User: The target is the protein with UniProt accession Q56419: MEGRTLEEVQEEVFKRHGVLVPKKELEDLAKALEEAGLLLTEKVEARLKEEEEKLKRERPMRLAGLSYPEGEREARAFLEAFRASYPGEGEEARVLLMPHLEPSRVPEVYGAALAALEKTPPPERIYLVGVAHRPLKEKAAALPVPFQTPFGPALPDLPALQALDALLPFELFNTPLAFREEHSLELPLFFLKGRFPEARVLPLLVARRSPELGEALKVVLRDFPGLLVLAVDLSHVGPRFGDTPLTRTLAEEARRRDLGFLERLAEGEPEAALAFLGANPTRIDGVEVVASLLPLLRERKGKVLAHRLDLEAPTLSAVGAGTLVL

The starting minibinder has 104 residues: SMEEKIRELAEKLAKLAQELAELAAQGEDPEELEKKMEEFIRVVLELYELTKEENNPEAEYWLEMTIELVWEFLDAFREGNVEDAVEELMYIAEAAEFLAEALS

The predicted pose of the binder on its target:
């Protein structure tokens, strides 16, 4: 590809990924960066340092008024509307897999999670394991601070978090900034806190497979029992994710891969679920979470309650979301 | 090897992202900044082409994160938020370093 003009690169991006990156936008970006000038990186660094210090005390809401209501009354009505969008009954969960996709895109999948929570005795604590969308300094991280919600602060389970940190070969409290905008924790937490207002939380992120995390959590869960929540999305297909444009055939294949993966997890066979993905190529953003938590998923049988492949017509792309109880 | 080529391109992407942020801060050569942007996009596309032929879930995860961060970078620019755009370049550099590490 050497020697191509900017216009040729732009056309290739459009053809291969369904994304137009006009030369004009690249020129405007270059000019804006130049005009921002000498102090921009120092200003960004100072802002990040200030936000990092704030995150050592609390994690504020970032998606209130965008993905869910800011006021408590409206937030409770929102929860009930989502529960109503799933007409089925849940089942008791010791492990819950639920999405972190925008809730309005997959309401019945979140409704299925709420149905499961209705059947689940209120836990003392929730191990909420999300997917890092920013790099972490280690394979995994936690933030041992209150997370704000419309239902009040979700308080950290400090003894359980400290016990987990002590068992790991790396510092667990390592990347506060990665939590600043992390929707894979904030969106599921809204639903969890709304149903279990007294539960403490272990807010965890996985960036890279960490078998050590799964082994440590197995130990911590014996001393600090609670609900384990895997806050993961499923297949990512189409040009938004660097793939070919979505067709009806590819969408059906993605749906089959998602369900095949979830069904193998439901049979207590997480290694088989991962092997199934290797034989059926797919882009699942939760793979690192499942691969890290194998000791907690083995031999635990359950049920798939819901699935949707959310189609994004403008980008010819889709994201899968599911609810699984174990 | 194929893995060595991908690793070298990931390291190059990390360096390009850092250089884009630094060039903007120094403001020395607008034509050089535009040239670096063009090369940055070319490397992203080449990385994506090559890793599609690899069955390496960890590398594929970091490539998907890099692509998502590129989208966040472009969205920040379209909204006129240059500070956030520079921040995304810093995250892109880190994700590309992890991609290279996954292939080592």
């Amino acid at each position: 590809m050497e020697g191509r003009t900017l216009e040729e690169v732009q056309e290739e991006v459009f053809k291969r990924h369904g994304v137009l990156v006009p030369k004009k936008e690249l020129e405007d970006l270059a000019k804006a960066l130049e005009e921002a000038g000498l102090l921009l990186t120092e200003k960004v660094e100072a802002r990040l340092k200030e936000e990092e210090e704030k995150l050592k005390r609390e994690r504020p809401m970032r998606l209130a008024g965008l993905s869910y209501p800011e006021g408590e009354r409206e937030a409770r009505a929102f929860l009930e509307a989502f529960r109503a969008s799933y007409p089925g009954e849940g089942e008791e969960a010791r492990v819950l897999l639920m999405p972190h996709l925008e809730p309005s895109r997959v309401p019945e999948v979140y409704g299925a999670a709420l149905a499961a929570l209705e059947k689940t005795p209120p836990p003392e604590r929730i191990y909420l394991v999300g997917v890092a969308h920013r790099p972490l300094k280690e394979k995994a991280a936690a933030l041992p601070v209150p997370f704000q919600t419309p239902f009040g602060p979700a308080l950290p389970d400090l003894p359980a978090l400290q016990a987990l940190d002590a068992l790991l070969p790396f510092e667990l409290f390592n990347t506060p900034l990665a939590f600043r905008e992390e929707h894979s924790l904030e969106l599921p937490l809204f639903f969890l806190k709304g149903r279990f207002p007294e539960a403490r939380v272990l807010p965890l992120l996985v960036a890279r497979r960490s078998p050590e995390l799964g082994e440590a959590l197995k130990v911590v869960l014996r001393d600090f029992p609670g609900l384990l929540v895997l806050a993961v999305d499923l297949s990512h297909v189409g040009p938004r994710f660097g793939d070919t444009p979505l067709t009806r055939t590819l969408a059906e294949e993605a749906r089959r891969r998602d369900l095949g993966f979830l069904e193998r997890l439901a049979e207590g066979e997480p290694e088989a679920a991962l092997a199934f993905l290797g034989a059926n190529p797919t882009r699942i953003d939760g793979v690192e979470v499942v691969a890290s938590l194998l000791p907690l998923l083995r031999e635990r049988k359950g049920k798939v309650l819901a699935h949707r492949l959310d189609l994004e017509a403008p980008t010819l792309s889709a994201v899968g979301a599911g609810t699984l109880v174990l | 090897s194929m893995e060595e080529k991908i690793r070298e391109l990931a390291e190059k992407l990390a360096k390009l992202a850092q250089e884009l942020a630094e060039l903007a801060a120094q403001g020395e050569d607008p034509e050089e900044l535009e040239k670096k942007m063009e090369e940055f996009i070319r490397v992203v596309l080449e990385l994506y082409e090559l890793t599609k032929e690899e069955n390496n879930p960890e590398a594929e995860y970091w490539l998907e994160m890099t692509i998502e961060l590129v989208w966040e970078f472009l969205d920040a620019f379209r909204e006129g938020n240059v500070e956030d755009a520079v921040e995304e370049l810093m995250y892109i550099a880190e994700a590309a370093e992890f991609l290279a590490e996954a292939l080592s």

Where does it sit?

Model: It covers a helical stretch of the target around Leu29, Leu33 and Leu40, and loops bearing Arg134, Pro135 and Arg283. All structures here are predicted, and the binding outcomes are computed from them, not measured.

User: Binder loop residue Glu53 has no steady target contact. What's the binding outcome of Glu53 to Arg?

Model: No meaningful shift is predicted. The binder repositions, but arginine finds no lasting partner either. The starting design remains the baseline.

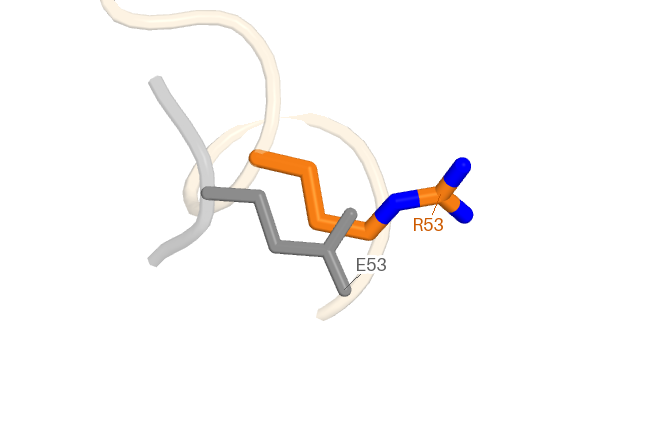
Glu53 to Arg, old side chain gray and new orange; target residues, otherwise blue, are too distant to appear. Here and below, any dashes link polar atoms that lie close in one sampled model; the text goes by what most predictions agree on, which may be fewer bonds.

User: Binder Glu34, in helix 2, lies near target Glu27, while Glu64, in helix 3, forms a salt bridge with target Arg283. Would you keep Glu34 to Lys with Glu64 to Gln?

Model: Keep it as the new baseline; predicted binding improves greatly. Lys34 forms a salt bridge with target Glu27, and Gln64 still rests against target Arg283. Turning repulsion into attraction is a plausible reason, though neither change is tested alone.

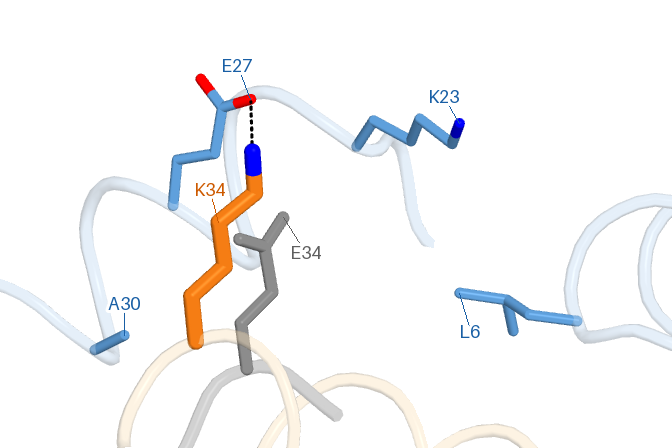
Glu34 to Lys, with target Leu6, Lys23, Glu27 and Ala30.

User: Binder Met37, in helix 2, touches target Leu29 and Leu33. Characterise the effect of Met37 to Leu.

Model: Unfavourable: predicted binding suffers, so the baseline stands. Leucine meets target Leu26, Leu29 and Ala30 but misses Leu33. The shorter, branched side chain may fit less well in this design.

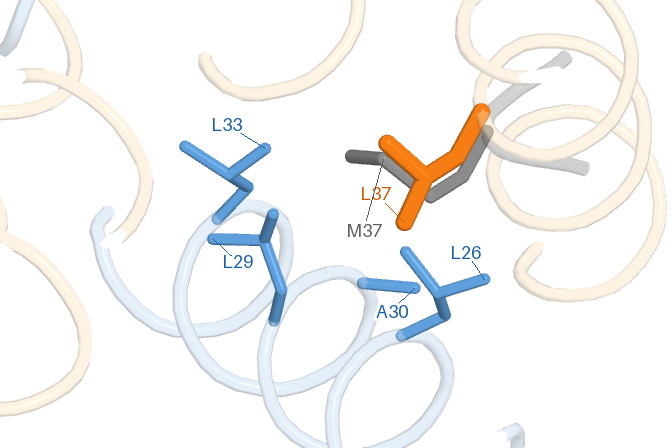
Met37 to Leu, with target Leu26, Leu29, Ala30 and Leu33.

User: In binder helix 4, Asp84 grazes target Arg47, and Phe98 now lacks a steady contact. Is the interaction likely to be reinforced by Asp84 to Lys with Phe98 to Arg?

Model: No, it is predicted to stay as is, and the baseline holds. Lys84 pairs with target Glu181 but approaches target Arg134 and Arg180. Arg98 hydrogen-bonds to the target's Leu136 backbone but nears its Arg208. Attraction and repulsion may cancel.

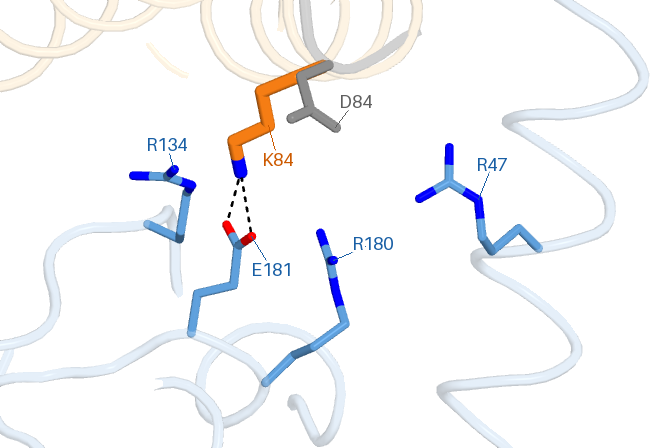
Asp84 to Lys, with target Arg47, Arg134, Arg180 and Glu181.

User: Binder Ala25, in helix 1, brushes target Leu38, and loop residue Lys52 pairs with target Asp243. What's the outcome of Ala25 to Gly with Lys52 to Arg?

Model: No meaningful computed shift, so neither is adopted. Gly25 makes a backbone hydrogen bond with target Leu39. Arg52 retains the salt bridge and bonds to the backbone of target Pro281. Packing lost on target Arg208 and Gly242 may offset these gains.

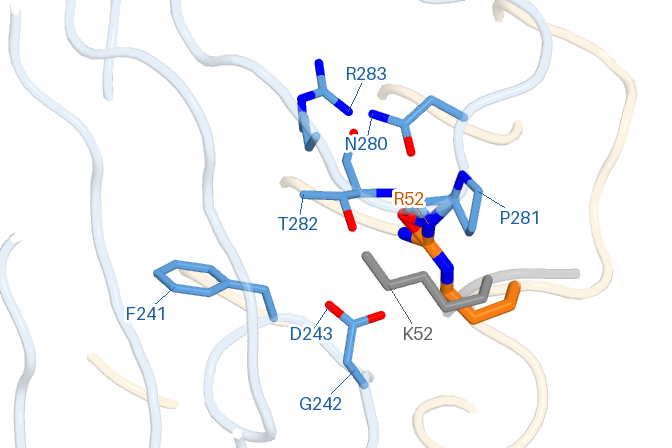
Lys52 to Arg, with target Gly242, Asp243 and Pro281.

User: Binder Lys34 pairs with target Glu27. In helix 3, Gln64 touches target Arg283, and Met65 touches target His133 and Arg134. Would you keep a design combining Lys34 to Asn, Gln64 to Asp and Met65 to Trp?

Model: Drop it; predicted binding suffers badly. The binder shifts, Asn34 trades the salt bridge for a backbone bond to target Ala30, Asp64 has no steady partner, and Trp65 adds target Pro135. Lost charge pairing, lost packing or added bulk could each contribute.

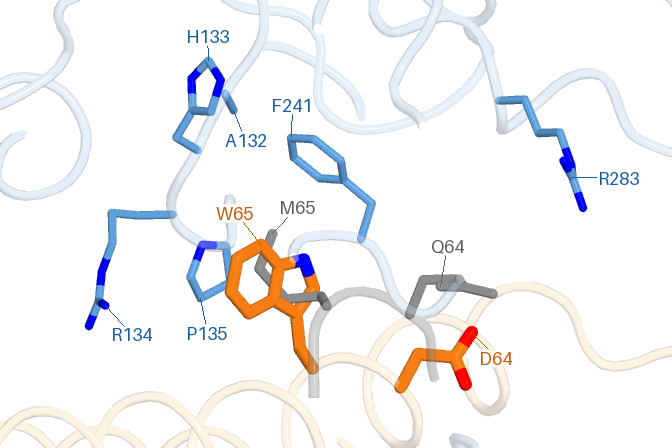
Met65 to Trp and Gln64 to Asp, with target His133, Arg134, Pro135 and Arg283.

User: Binder Ala25 still brushes target Leu38, Met37 touches target Leu29 and Leu33, and Phe98 has no steady partner. Characterise Ala25 to Gly, Met37 to Leu and Phe98 to Arg together.

Model: Slightly favourable in the prediction, making this the baseline. Gly25 skims target Leu38, Leu37 meets target Leu29, Ala30 and Leu33, and Arg98 sits near target Arg208. Leucine retains the Leu33 contact it missed when introduced alone, so context may matter, but the contacts don't explain the gain.

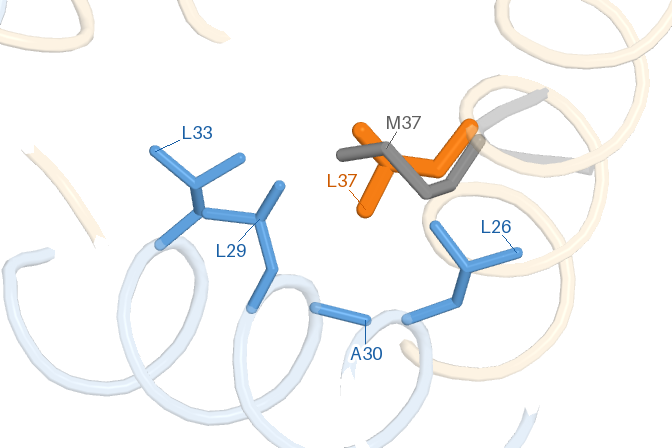
Met37 to Leu, beside target Leu26, Leu29, Ala30 and Leu33.

User: Binder Leu45, in helix 2, lies against target Val9, Gln10 and Val13. Val82, in helix 4, lightly touches target Ala32, Leu33, Ala36 and Leu40. Are Leu45 to Tyr and Val82 to Leu likely to reinforce the interaction?

Model: No, expected binding stays about level, and the baseline stands. Tyr45 adds hydrogen bonds to the target's Gln10 and Val21 backbone, while Leu82 settles against target Ala32 and Leu40. Binder Leu33 and Lys34 lose some packing, perhaps cancelling the benefit.

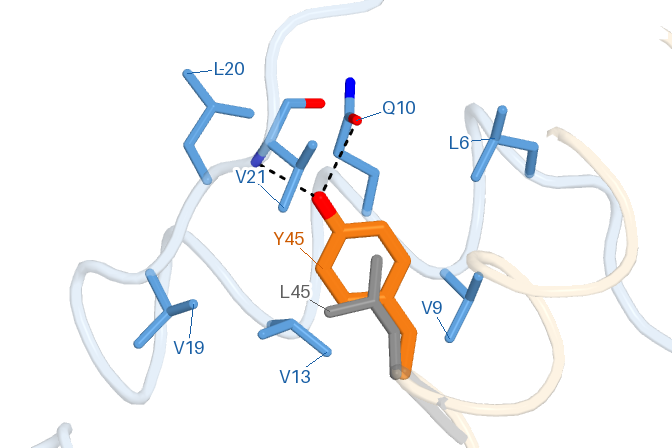
Leu45 to Tyr, with target Val9, Gln10, Val13 and Val21.

User: Binder loop residue Glu54 has no steady contact, while Glu88, in helix 4, forms a salt bridge with target Arg134. What's the outcome of Glu54 to Lys with Glu88 to Leu?

Model: A slight predicted improvement, and both join the baseline. Lys54 has no steady partner, and Leu88 only grazes target Arg134, which now pairs with binder Glu72. That replacement bridge may cover the loss, but neither change can be credited separately.

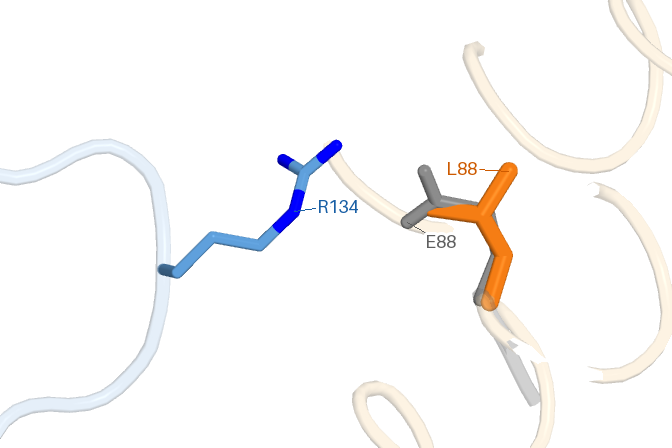
Glu88 to Leu, with target Arg134.

User: Binder loop residue Glu28 lacks a stable contact, and binder Leu33, in helix 2, touches the target's Leu33 and Glu34. Would you keep Glu28 to Ser with Leu33 to Ile?

Model: Either way; modelled binding hardly shifts, so the baseline stays. Ser28 brushes target Glu34, and Ile33 adds target Ala30 to the existing contacts. The two similar hydrophobic side chains probably do the same job.

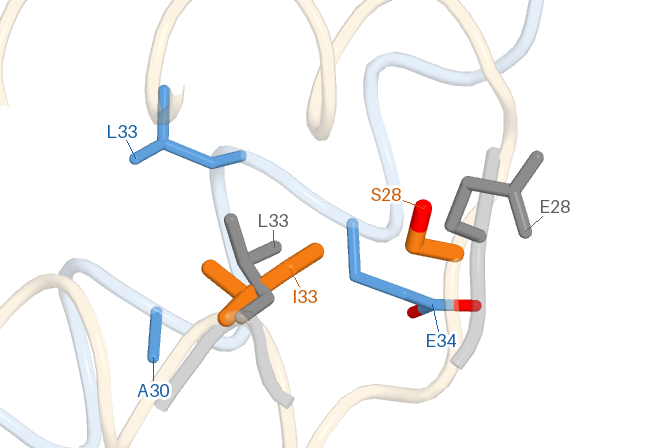
Leu33 to Ile and Glu28 to Ser, with target Ala30, Leu33 and Glu34.

User: Binder Tyr91, in helix 4, rests on target Arg134 and Pro135. Characterise the effect of Tyr91 to Ser.

Model: Unfavourable: predicted binding suffers, so tyrosine stays. Serine scarcely reaches either residue. An aromatic ring offers a broad face to arginine and proline, which a small side chain probably cannot replace.

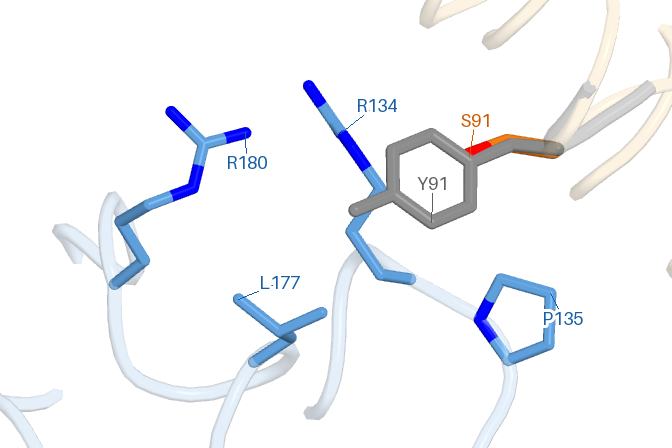
Tyr91 to Ser, with target Arg134, Pro135, Leu177 and Arg180.

User: Binder Glu60, in helix 3, makes no lasting target contact. Is Glu60 to Asp likely to reinforce the interaction?

Model: No, the prediction leaves it as is, along with the baseline. Aspartate keeps the charge and also lacks a partner, which probably explains why.

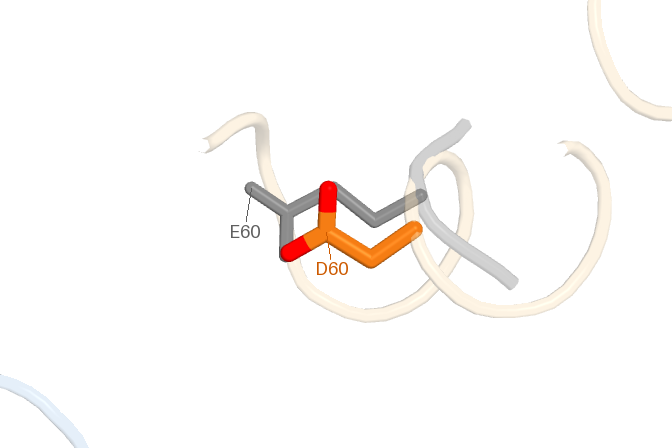
Glu60 to Asp, with no target residue near enough to show.

User: Binder Glu60 remains unpartnered, and Asp84 grazes target Arg47. What's the outcome of Glu60 to Asp with Asp84 to Lys?

Model: No meaningful predicted shift, so neither carries forward. Asp60 now touches target Thr282. Lys84 again pairs with target Glu181 beside target Arg134 and Arg180, whose positive charges may negate the benefit.

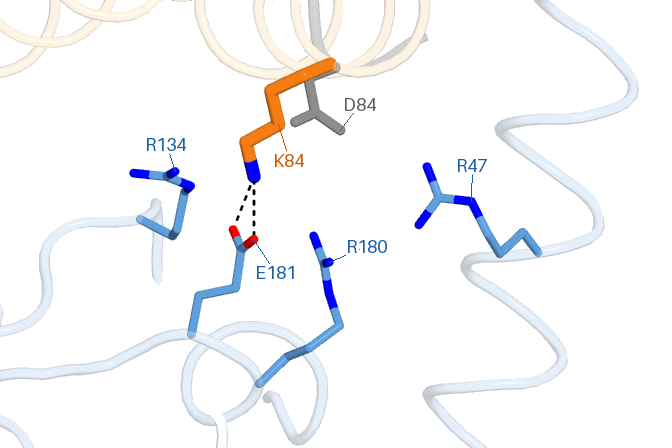
Asp84 to Lys, beside target Arg47, Arg134, Arg180 and Glu181.

User: Ser104, at the binder's C terminus, has no steady contact. Would you keep Ser104 to Asp?

Model: Either way; computed binding is essentially unchanged, and serine stays. Aspartate finds no partner either, so this position probably matters little.

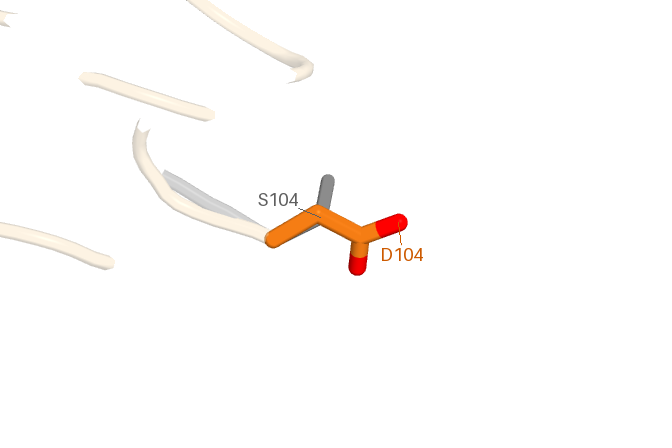
Ser104 to Asp, with no target residue close enough to draw.

User: Which design is best overall?

Model: The current baseline, predicted to bind far better than the start: SMEEKIRELAEKLAKLAQELAELAGQGEDPEELKKKLEEFIRVVLELYELTKEKNNPEAEYWLQMTIELVWEFLDAFREGNVEDAVELLMYIAEAAERLAEALS

It carries Ala25 to Gly, Glu34 to Lys, Met37 to Leu, Glu54 to Lys, Glu64 to Gln, Glu88 to Leu and Phe98 to Arg.

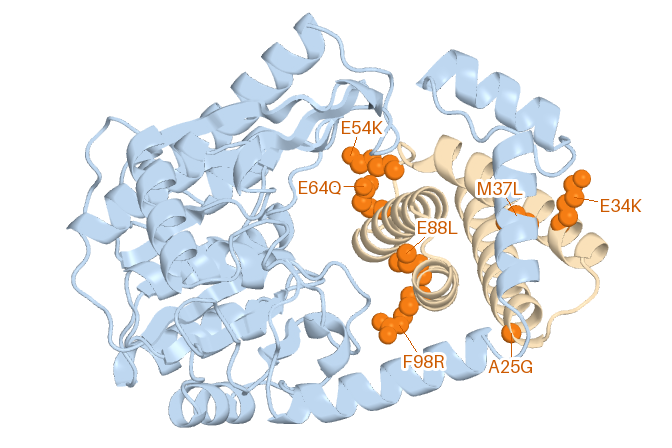
The final complex, target pale blue and binder pale orange, with side chains that differ from the start as orange spheres.

User: What does this target want from a binder?

Model: The predictions favour a positive side chain at binder position 34, facing target Glu27, together with glutamine at 64 against target Arg283. They also favour an aromatic ring at 91 over target Arg134 and Pro135.

In the modelled interface, binder Leu33, Leu37, Ile41 and Leu45 form a hydrophobic strip along the target's N-terminal helices, with the choice at 37 depending on accompanying changes. Binder Glu72, Asp75, Glu83 and Glu87 pair with target arginines, although none of these positions is varied.

The predictions argue against shrinking binder Tyr91 to serine, introducing Leu37 alone, or combining Asn34, Asp64 and Trp65. They show little to gain from lysine at 84 among the target's arginines, or from single changes at unpartnered positions 53, 60 and 104.